The binder covers a patch of a DUF3795 domain-containing protein where short helical segments meet connecting loops. Acidic and basic side chains share this surface with exposed backbone and a few nonpolar groups. The binder is a nanobody (VHH) that approaches through its CDR loops.

Target sequence: MSIKEIGCCGAYCKTCKPFNTGNCKGCKPGYDTGERDLSKARCKIKVCCIEKGCDSCADCPEIKNCSVLSEFYGKNGYKYGKYRQATEFIRQKGYDEFLKIADNWTNAYGKYK

Starting nanobody: EVQLVESGGRLVRTGGSLRLSCAASGFTLSDYHMGWFRQAPGKEREVVAAILRYGRYTWHADFVKGRFTISRDNAKNTVYLQMNSLKPEDTAVYYCAASKTGTFEYNVNYWGQGTQVTVSS

Predicted starting complex, target first:
């Protein structure tokens, strides 16, 4: 089960090129073991999500009213809309259904058919 | 077999307090996000409060914030809802819910049978 490889914002690390080439440490690895210091993390979404004990923002009861997440998804760039789509899919269909689809991707995002 | 059993619902006066309990059996409580919902006659079921499975985060709906508090006791495998400053508008059947995936809107794994709370004027 690859829930740990889903980024808090909806990016899928397992199929992410920077992660698989060693150019990115990933969203979650090392924080549960103390190898990485959460107080030094720059991503507000990651900090919030990990401190709350969510597997992703899809677990958060406040997601509909979260200005931090809505601002992040509103940034310029194709990927941010894809991350929003991933989070909404997980909210509606669950992690297991998401992983069945996302495991076939070649980027941190992909198509749902 | 997984079961959630609510208890503690009864008639109380406006301004009163009540504590609801949700006893879990057949699973370890800390493996699930837990929530309280309520349903008044003729209305849709609505989420009241949630406590995430790791126990570090609690959330309460705005209409109960400051009056209701969700908590858990892992030794008793039980979730609680402390209800203070009760109003007639709080009259409803209260349900306990468990979700392994964290999304109560779509992915509730288990529901309790409900306990009636009635707040008189």

Residues are numbered sequentially along each chain, without an antibody numbering scheme. All structures and outcomes here are computed rather than measured, each effect coming from a comparison of predicted interfaces. Every design is built on and compared with the baseline, the best design up to that point.

## Design 1: T101V

T101, in the binder's CDR3, rests against target Y95. Replacing it with valine is predicted to strengthen binding greatly, and the mutation enters the baseline. V101 keeps that contact and adds target A58, while binder T103 reaches target D59 and binder L52 leaves target P61. Valine has threonine's shape with a methyl in place of the hydroxyl, so this site probably prefers a nonpolar occupant.

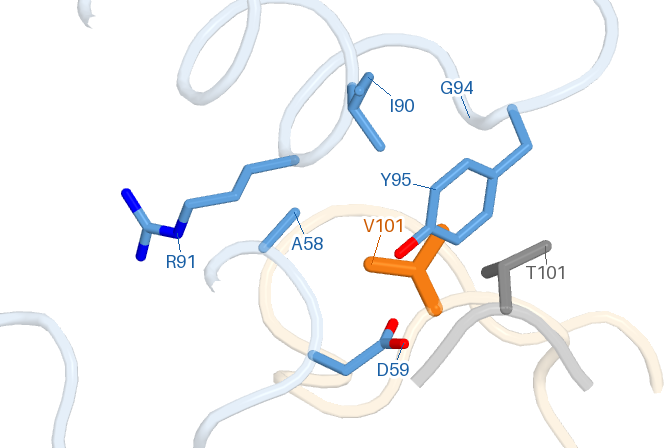
T101V, with the old side chain in gray, the new one in orange, and target residues including A58 and Y95 in blue. Here and below, any dashes link polar atoms that lie close in one sampled model; the description keeps to bonds found in a majority of the models.

## Design 2: L52Y/R53K

In CDR2, L52 lies against target K52, and R53 forms a salt bridge with target D55. The double mutant ranks far lower and is set aside. It has no reliable placement on the target, so contacts cannot explain the result. Lysine preserves the positive charge, which makes the bulky tyrosine the likelier cause.

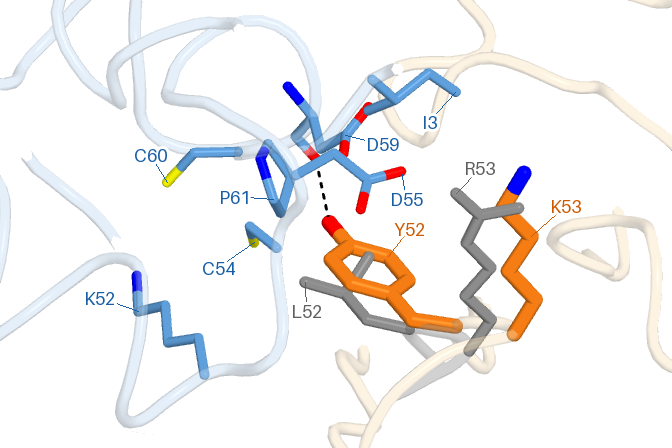
L52Y/R53K near target K52, D55 and P61.

## Design 3: H33Y/Y54N

H33 in CDR1 touches and hydrogen-bonds to target D59. Y54 in CDR2 covers target G53 and D55, hydrogen-bonding to the latter. Together the mutations are predicted to weaken binding, and neither is kept. Y33 bonds to target D55 and D59, but N54 only grazes target G53. Lost packing may outweigh the new bond, although the two effects cannot be separated.

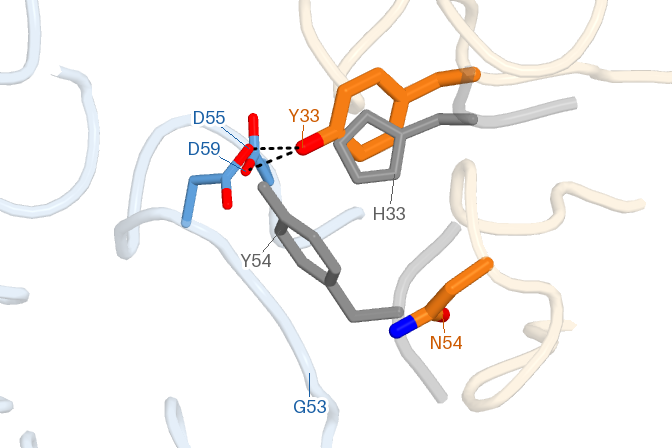
H33Y/Y54N with target G53, D55 and D59.

## Design 4: R53K/Y54T

Both CDR2 residues engage target D55, R53 through its charge and Y54 through a hydrogen bond and packing that extends to target G53. This design ranks higher and becomes the baseline. K53 retains the salt bridge, T54 still meets target G53, and binder R56 gains hydrogen bonds to the backbone of target I50 and E51. The smaller side chains may let the loop settle closer, but the credit belongs to the pair.

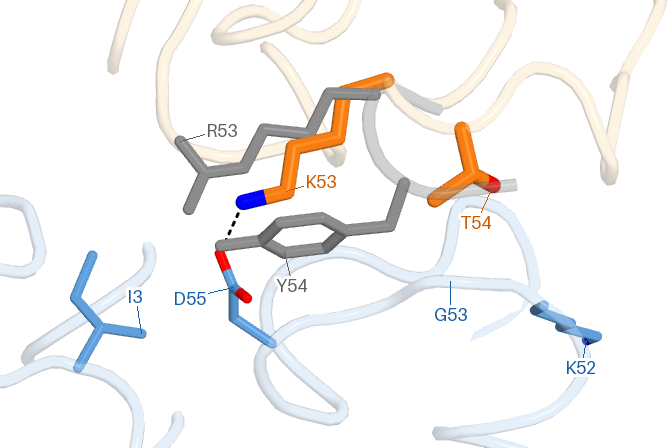
R53K/Y54T beside target K52, G53 and D55.

## Design 5: L52Y

Binder L52 now contacts target K52 and P61. Tyrosine here, with no other change, is predicted to weaken binding sharply, so leucine stays. The ring adds contacts with target C54 and D59, including a hydrogen bond to the latter's backbone. However, binder R56 loses its backbone bonds and binder V101 loses target A58. The larger residue appears to make its own contacts by displacing others.

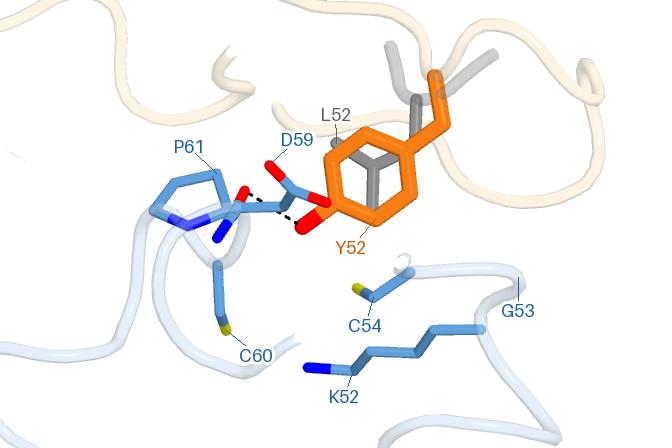
L52Y among target K52, C54, D59 and P61.

## Design 6: G102N/N107Y

In CDR3, the backbone of G102 hydrogen-bonds to target D59, while N107 bonds to the backbone of target R91 and Q92. The combination ranks far below the baseline. N102 engages target D59 more extensively, but Y107 hardly reaches target R91, and binder T103 shifts from target A58 and D59 toward R91. Either the loss of glycine's flexibility or the loss of the amide at 107 could be responsible.

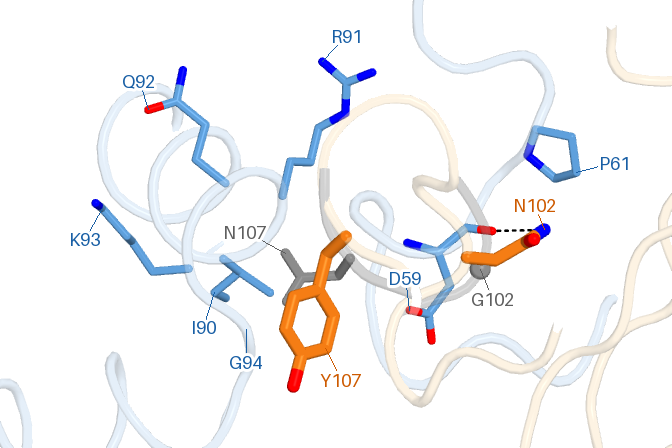
G102N/N107Y with target D59, R91 and Q92.

## Design 7: L52E/T54S

Binder L52 sits against target K52 and P61, and binder T54 against target G53. Predicted binding is essentially unchanged by these mutations, and the baseline stands. E52 moves to target G53, S54 has no consistent partner, and binder R56 comes to lie along target K52 and G53. The loop seems able to redistribute its packing, so leucine itself is not indispensable.

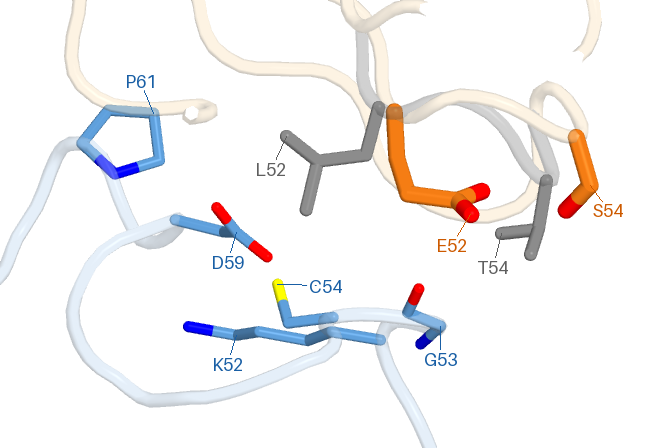
L52E/T54S near target K52, G53 and P61.

## Design 8: H33K

H33 in CDR1 leans on target D59. With lysine in its place the design ranks much lower, and no dependable bound arrangement emerges. A positive charge near an aspartate looks attractive, but a long, flexible chain may be a poor substitute for the compact ring. Histidine is retained.

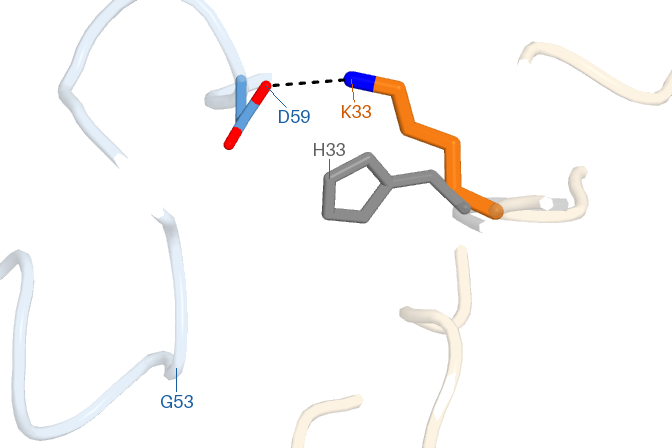
H33K with target G53 and D59.

## Design 9: K53S/W59K

Binder K53 pairs with target D55, and binder W59, also in CDR2, lies over target P61. The design ranks about level with the baseline and is not carried forward. S53 gives up the salt bridge, whereas K59 forms one with target E62 and both touches target P61 and bonds to its backbone. A gain at one acidic residue may offset a loss at the other.

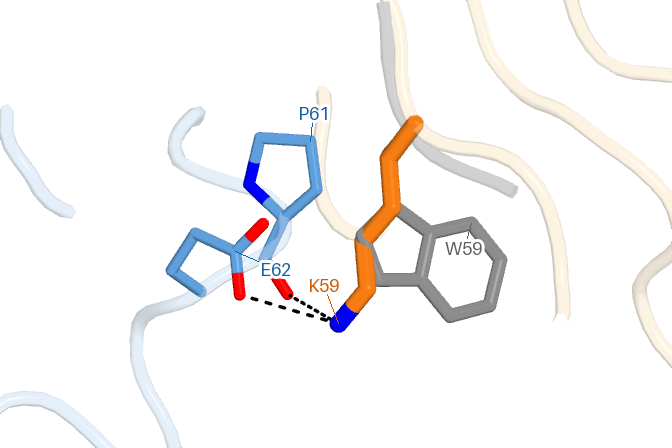
W59K beside target P61 and E62.

## Design 10: N107E

The binder's N107 hydrogen-bonds to the backbone of target R91 and Q92. Glutamate is predicted to weaken binding and is not adopted. It only brushes target K93 and G94, and binder T103 loses its hold on target A58 and D59. An amide can donate hydrogen bonds to backbone carbonyls and a carboxylate cannot, which plausibly accounts for the difference.

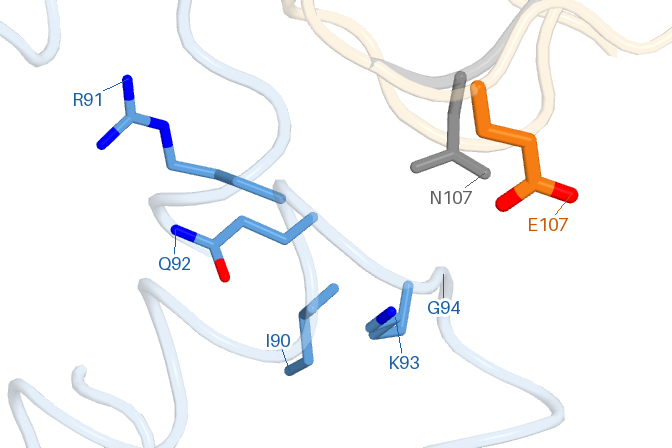
N107E alongside target R91, Q92, K93 and G94.

## Design 11: T103V/N107Q

In CDR3, T103 bonds to the backbone of target A58 and touches target D59, while N107 bonds to the backbone of target R91 and Q92. The pair is predicted to strengthen binding, and both mutations join the baseline.

V103 now meets target P61, and Q107 keeps the bond to target R91. Binder V101 gains target I90 and G94, and binder F104 gains target I63, although binder E105 loses its salt bridges to target K64 and R91. Broader nonpolar packing apparently outweighs the polar contacts given up.

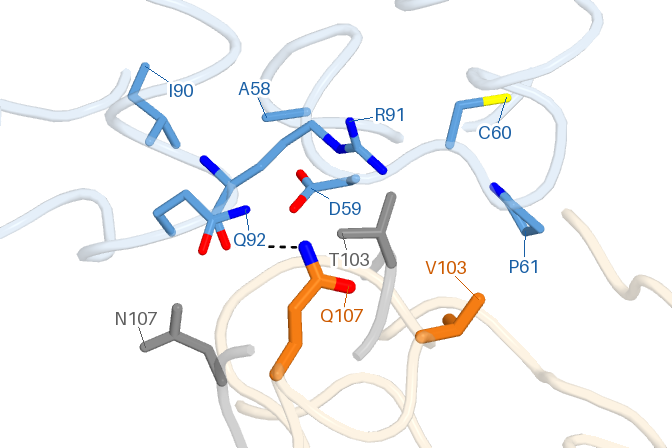
T103V/N107Q with target A58, D59, P61, R91 and Q92.

## Design 12: Y57F/G102L

Y57 in CDR2 rests on target K52 and P61 and hydrogen-bonds to target E62. Binder G102 bonds through its backbone to target D59. This design ranks far lower and is dropped, its position on the target left uncertain. Phenylalanine lacks the bonding hydroxyl and leucine adds bulk at a close approach, so either might be at fault.

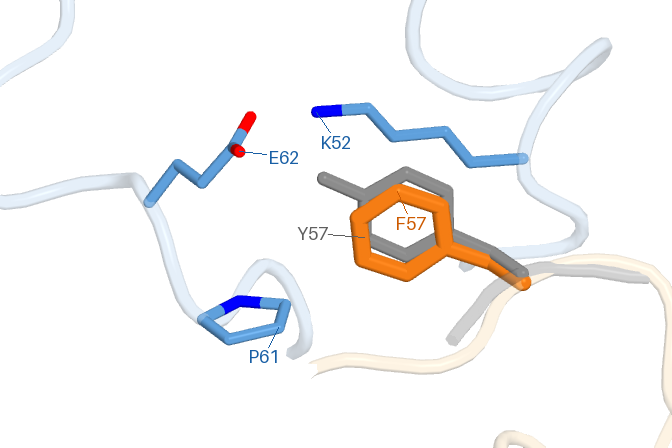
Y57F with target K52, P61 and E62.

## Design 13: Y57F/G102E

Binder Y57 again loses the hydroxyl that serves target E62, and this time glutamate replaces the glycine next to target D59. Binding is predicted to weaken greatly, no convincing complex forms, and the baseline holds. Repulsion from the aspartate is plausible, but Y57F is shared with the previous design and could explain both results.

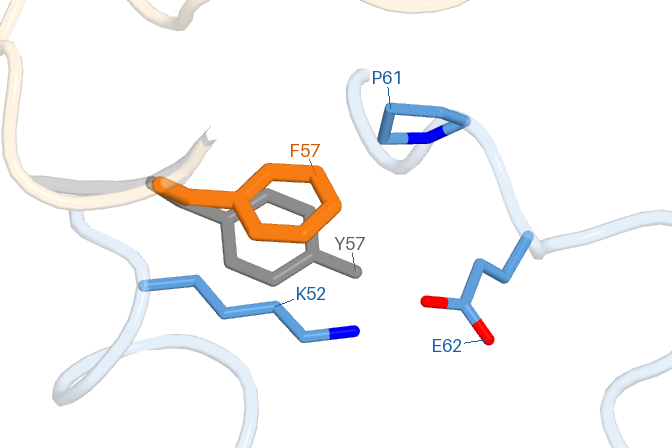
Y57F, with the variant overlaid on the baseline's pose, near target K52, P61 and E62.

## Design 14: Q107I

Binder Q107 hydrogen-bonds to the backbone of target R91. The isoleucine variant ranks lower, so glutamine remains. I107 lies against target Q92 and K93 without that bond, and binder V101 loses target I90 and G94. The amide probably helps hold CDR3 in place in a way that nonpolar contact here does not.

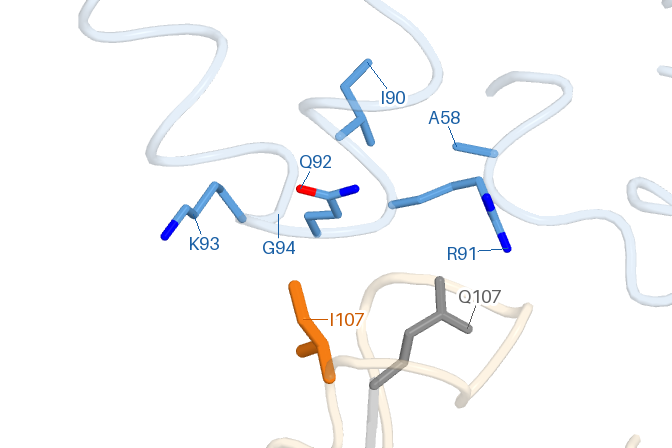
Q107I beside target R91, Q92 and K93.

## Design 15: V103T

Binder V103, which contacts target P61, reverts to threonine while Q107 stays. The reversion is predicted to weaken binding and is not kept. T103 returns to target A58 and D59 and binder E105 recovers its salt bridges, but binder V101 loses target I90 and G94, and binder H33 its bond to target D59. This isolates a benefit of valine at 103, probably through the way it seats the loop.

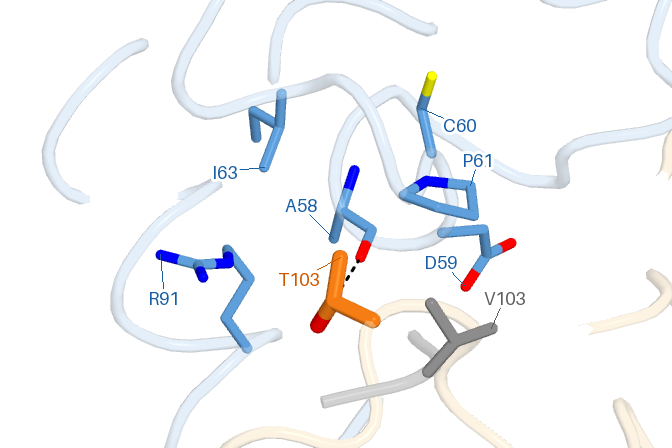
V103T among target A58, D59 and P61.

## Design 16: L52Y

In the present baseline, binder L52 touches only target P61. Tyrosine ranks far lower in this setting too and is rejected. The model yields no trustworthy arrangement to inspect, but the result fits the view that CDR2 has too little room here for an aromatic ring.

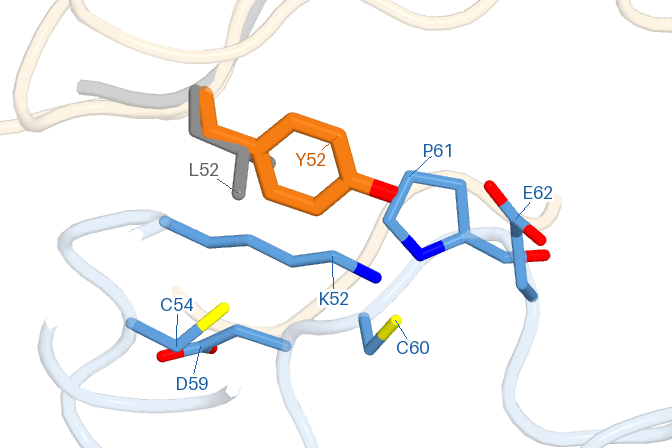
L52Y, with the variant overlaid on the baseline's pose, near target K52, D59 and P61.

## Design 17: V101L

Binder V101 nestles among target A58, I90, G94 and Y95. Enlarging it to leucine is predicted to weaken binding severely, and valine stays. L101 loses target A58 while keeping the rest. Hydrogen bonds also disappear from binder H33 and G102 to target D59, and from binder Y106 to target Q92. The longer side chain likely props the interface open, suggesting that size matters here as well as nonpolar character.

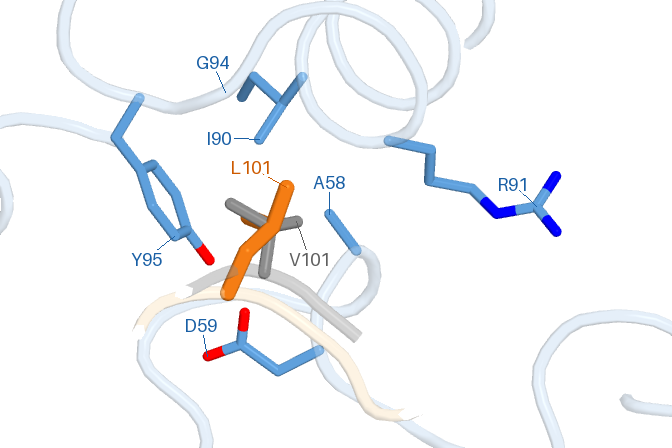
V101L surrounded by target A58, I90, G94 and Y95.

## Design 18: T54N/Q107R

Binder T54 touches target G53, and binder Q107 bonds to the backbone of target R91. The double mutant ranks much lower and is set aside. N54 keeps its contact, while R107 lies along target R91 and Q92 and bonds to the latter's backbone. Binder V101, G102 and V103 lose target G94, D59 and P61, respectively. These losses suggest that arginine shifts CDR3, though T54N may contribute.

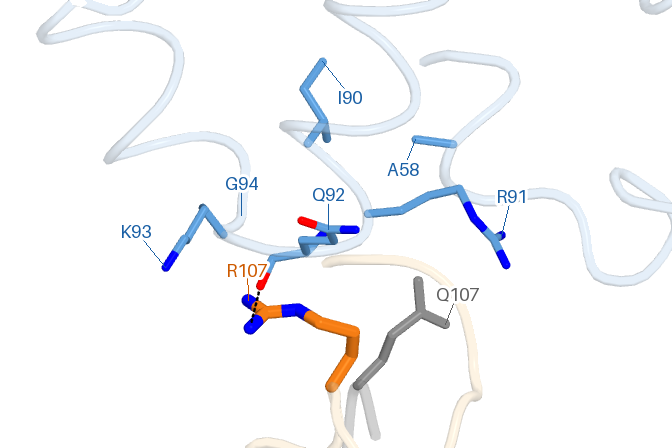
Q107R near target R91, Q92 and G94.

## Design 19: K53P/V103P

Binder K53 forms the salt bridge to target D55, and binder V103 meets target P61. Proline at both positions is predicted to weaken binding drastically, leaving the baseline in place. The nanobody cannot be positioned with confidence. Proline restricts the backbone and removes its amide hydrogen, so one or both loops may be distorted.

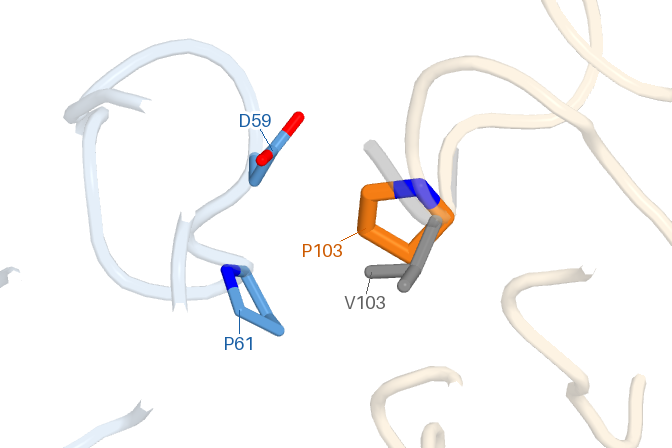
V103P with target D59 and P61.

## The highest-ranked design

Design 11 is the best overall, carrying R53K/Y54T/T101V/T103V/N107Q. It ranks far higher than the starting nanobody, and its interface is predicted with moderate confidence.

Final sequence: EVQLVESGGRLVRTGGSLRLSCAASGFTLSDYHMGWFRQAPGKEREVVAAILKTGRYTWHADFVKGRFTISRDNAKNTVYLQMNSLKPEDTAVYYCAASKVGVFEYQVNYWGQGTQVTVSS

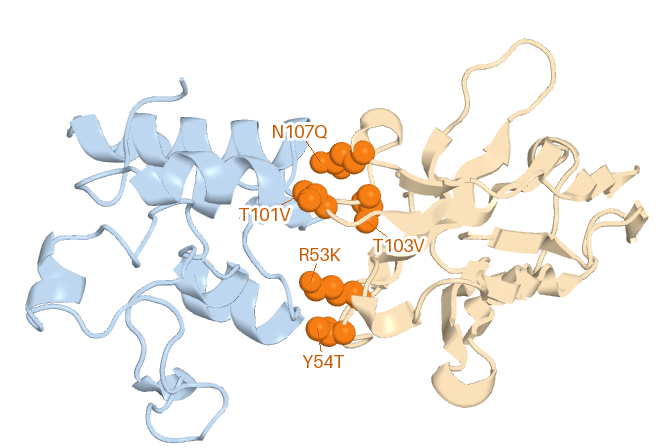
The whole final complex, with the target in pale blue, the binder in pale orange, and side chains that differ from the start as orange spheres.

## What this target wants from a binder

The predictions favor compact nonpolar side chains in CDR3: valine at 101 among target A58, I90, G94 and Y95, and valine at 103 against target P61. Single mutations support both. At binder position 107 they favor an amide that can bond to the backbone of target R91, and at 33 a histidine beside target D59. Binder G102 and Y57 are best retained, although neither is varied alone.

In CDR2, the predictions favor lysine at 53, facing target D55, together with threonine at 54. This loop has some latitude, since L52E/T54S and K53S/W59K each leave the ranking about the same.

The changes to avoid, by these predictions, are tyrosine at binder position 52, lysine at 33, leucine at 101, threonine at 101 or 103, replacements that remove the amide at 107, and prolines at 53 and 103 together. A side chain that adds contacts of its own can still rank lower when the surrounding loops lose theirs.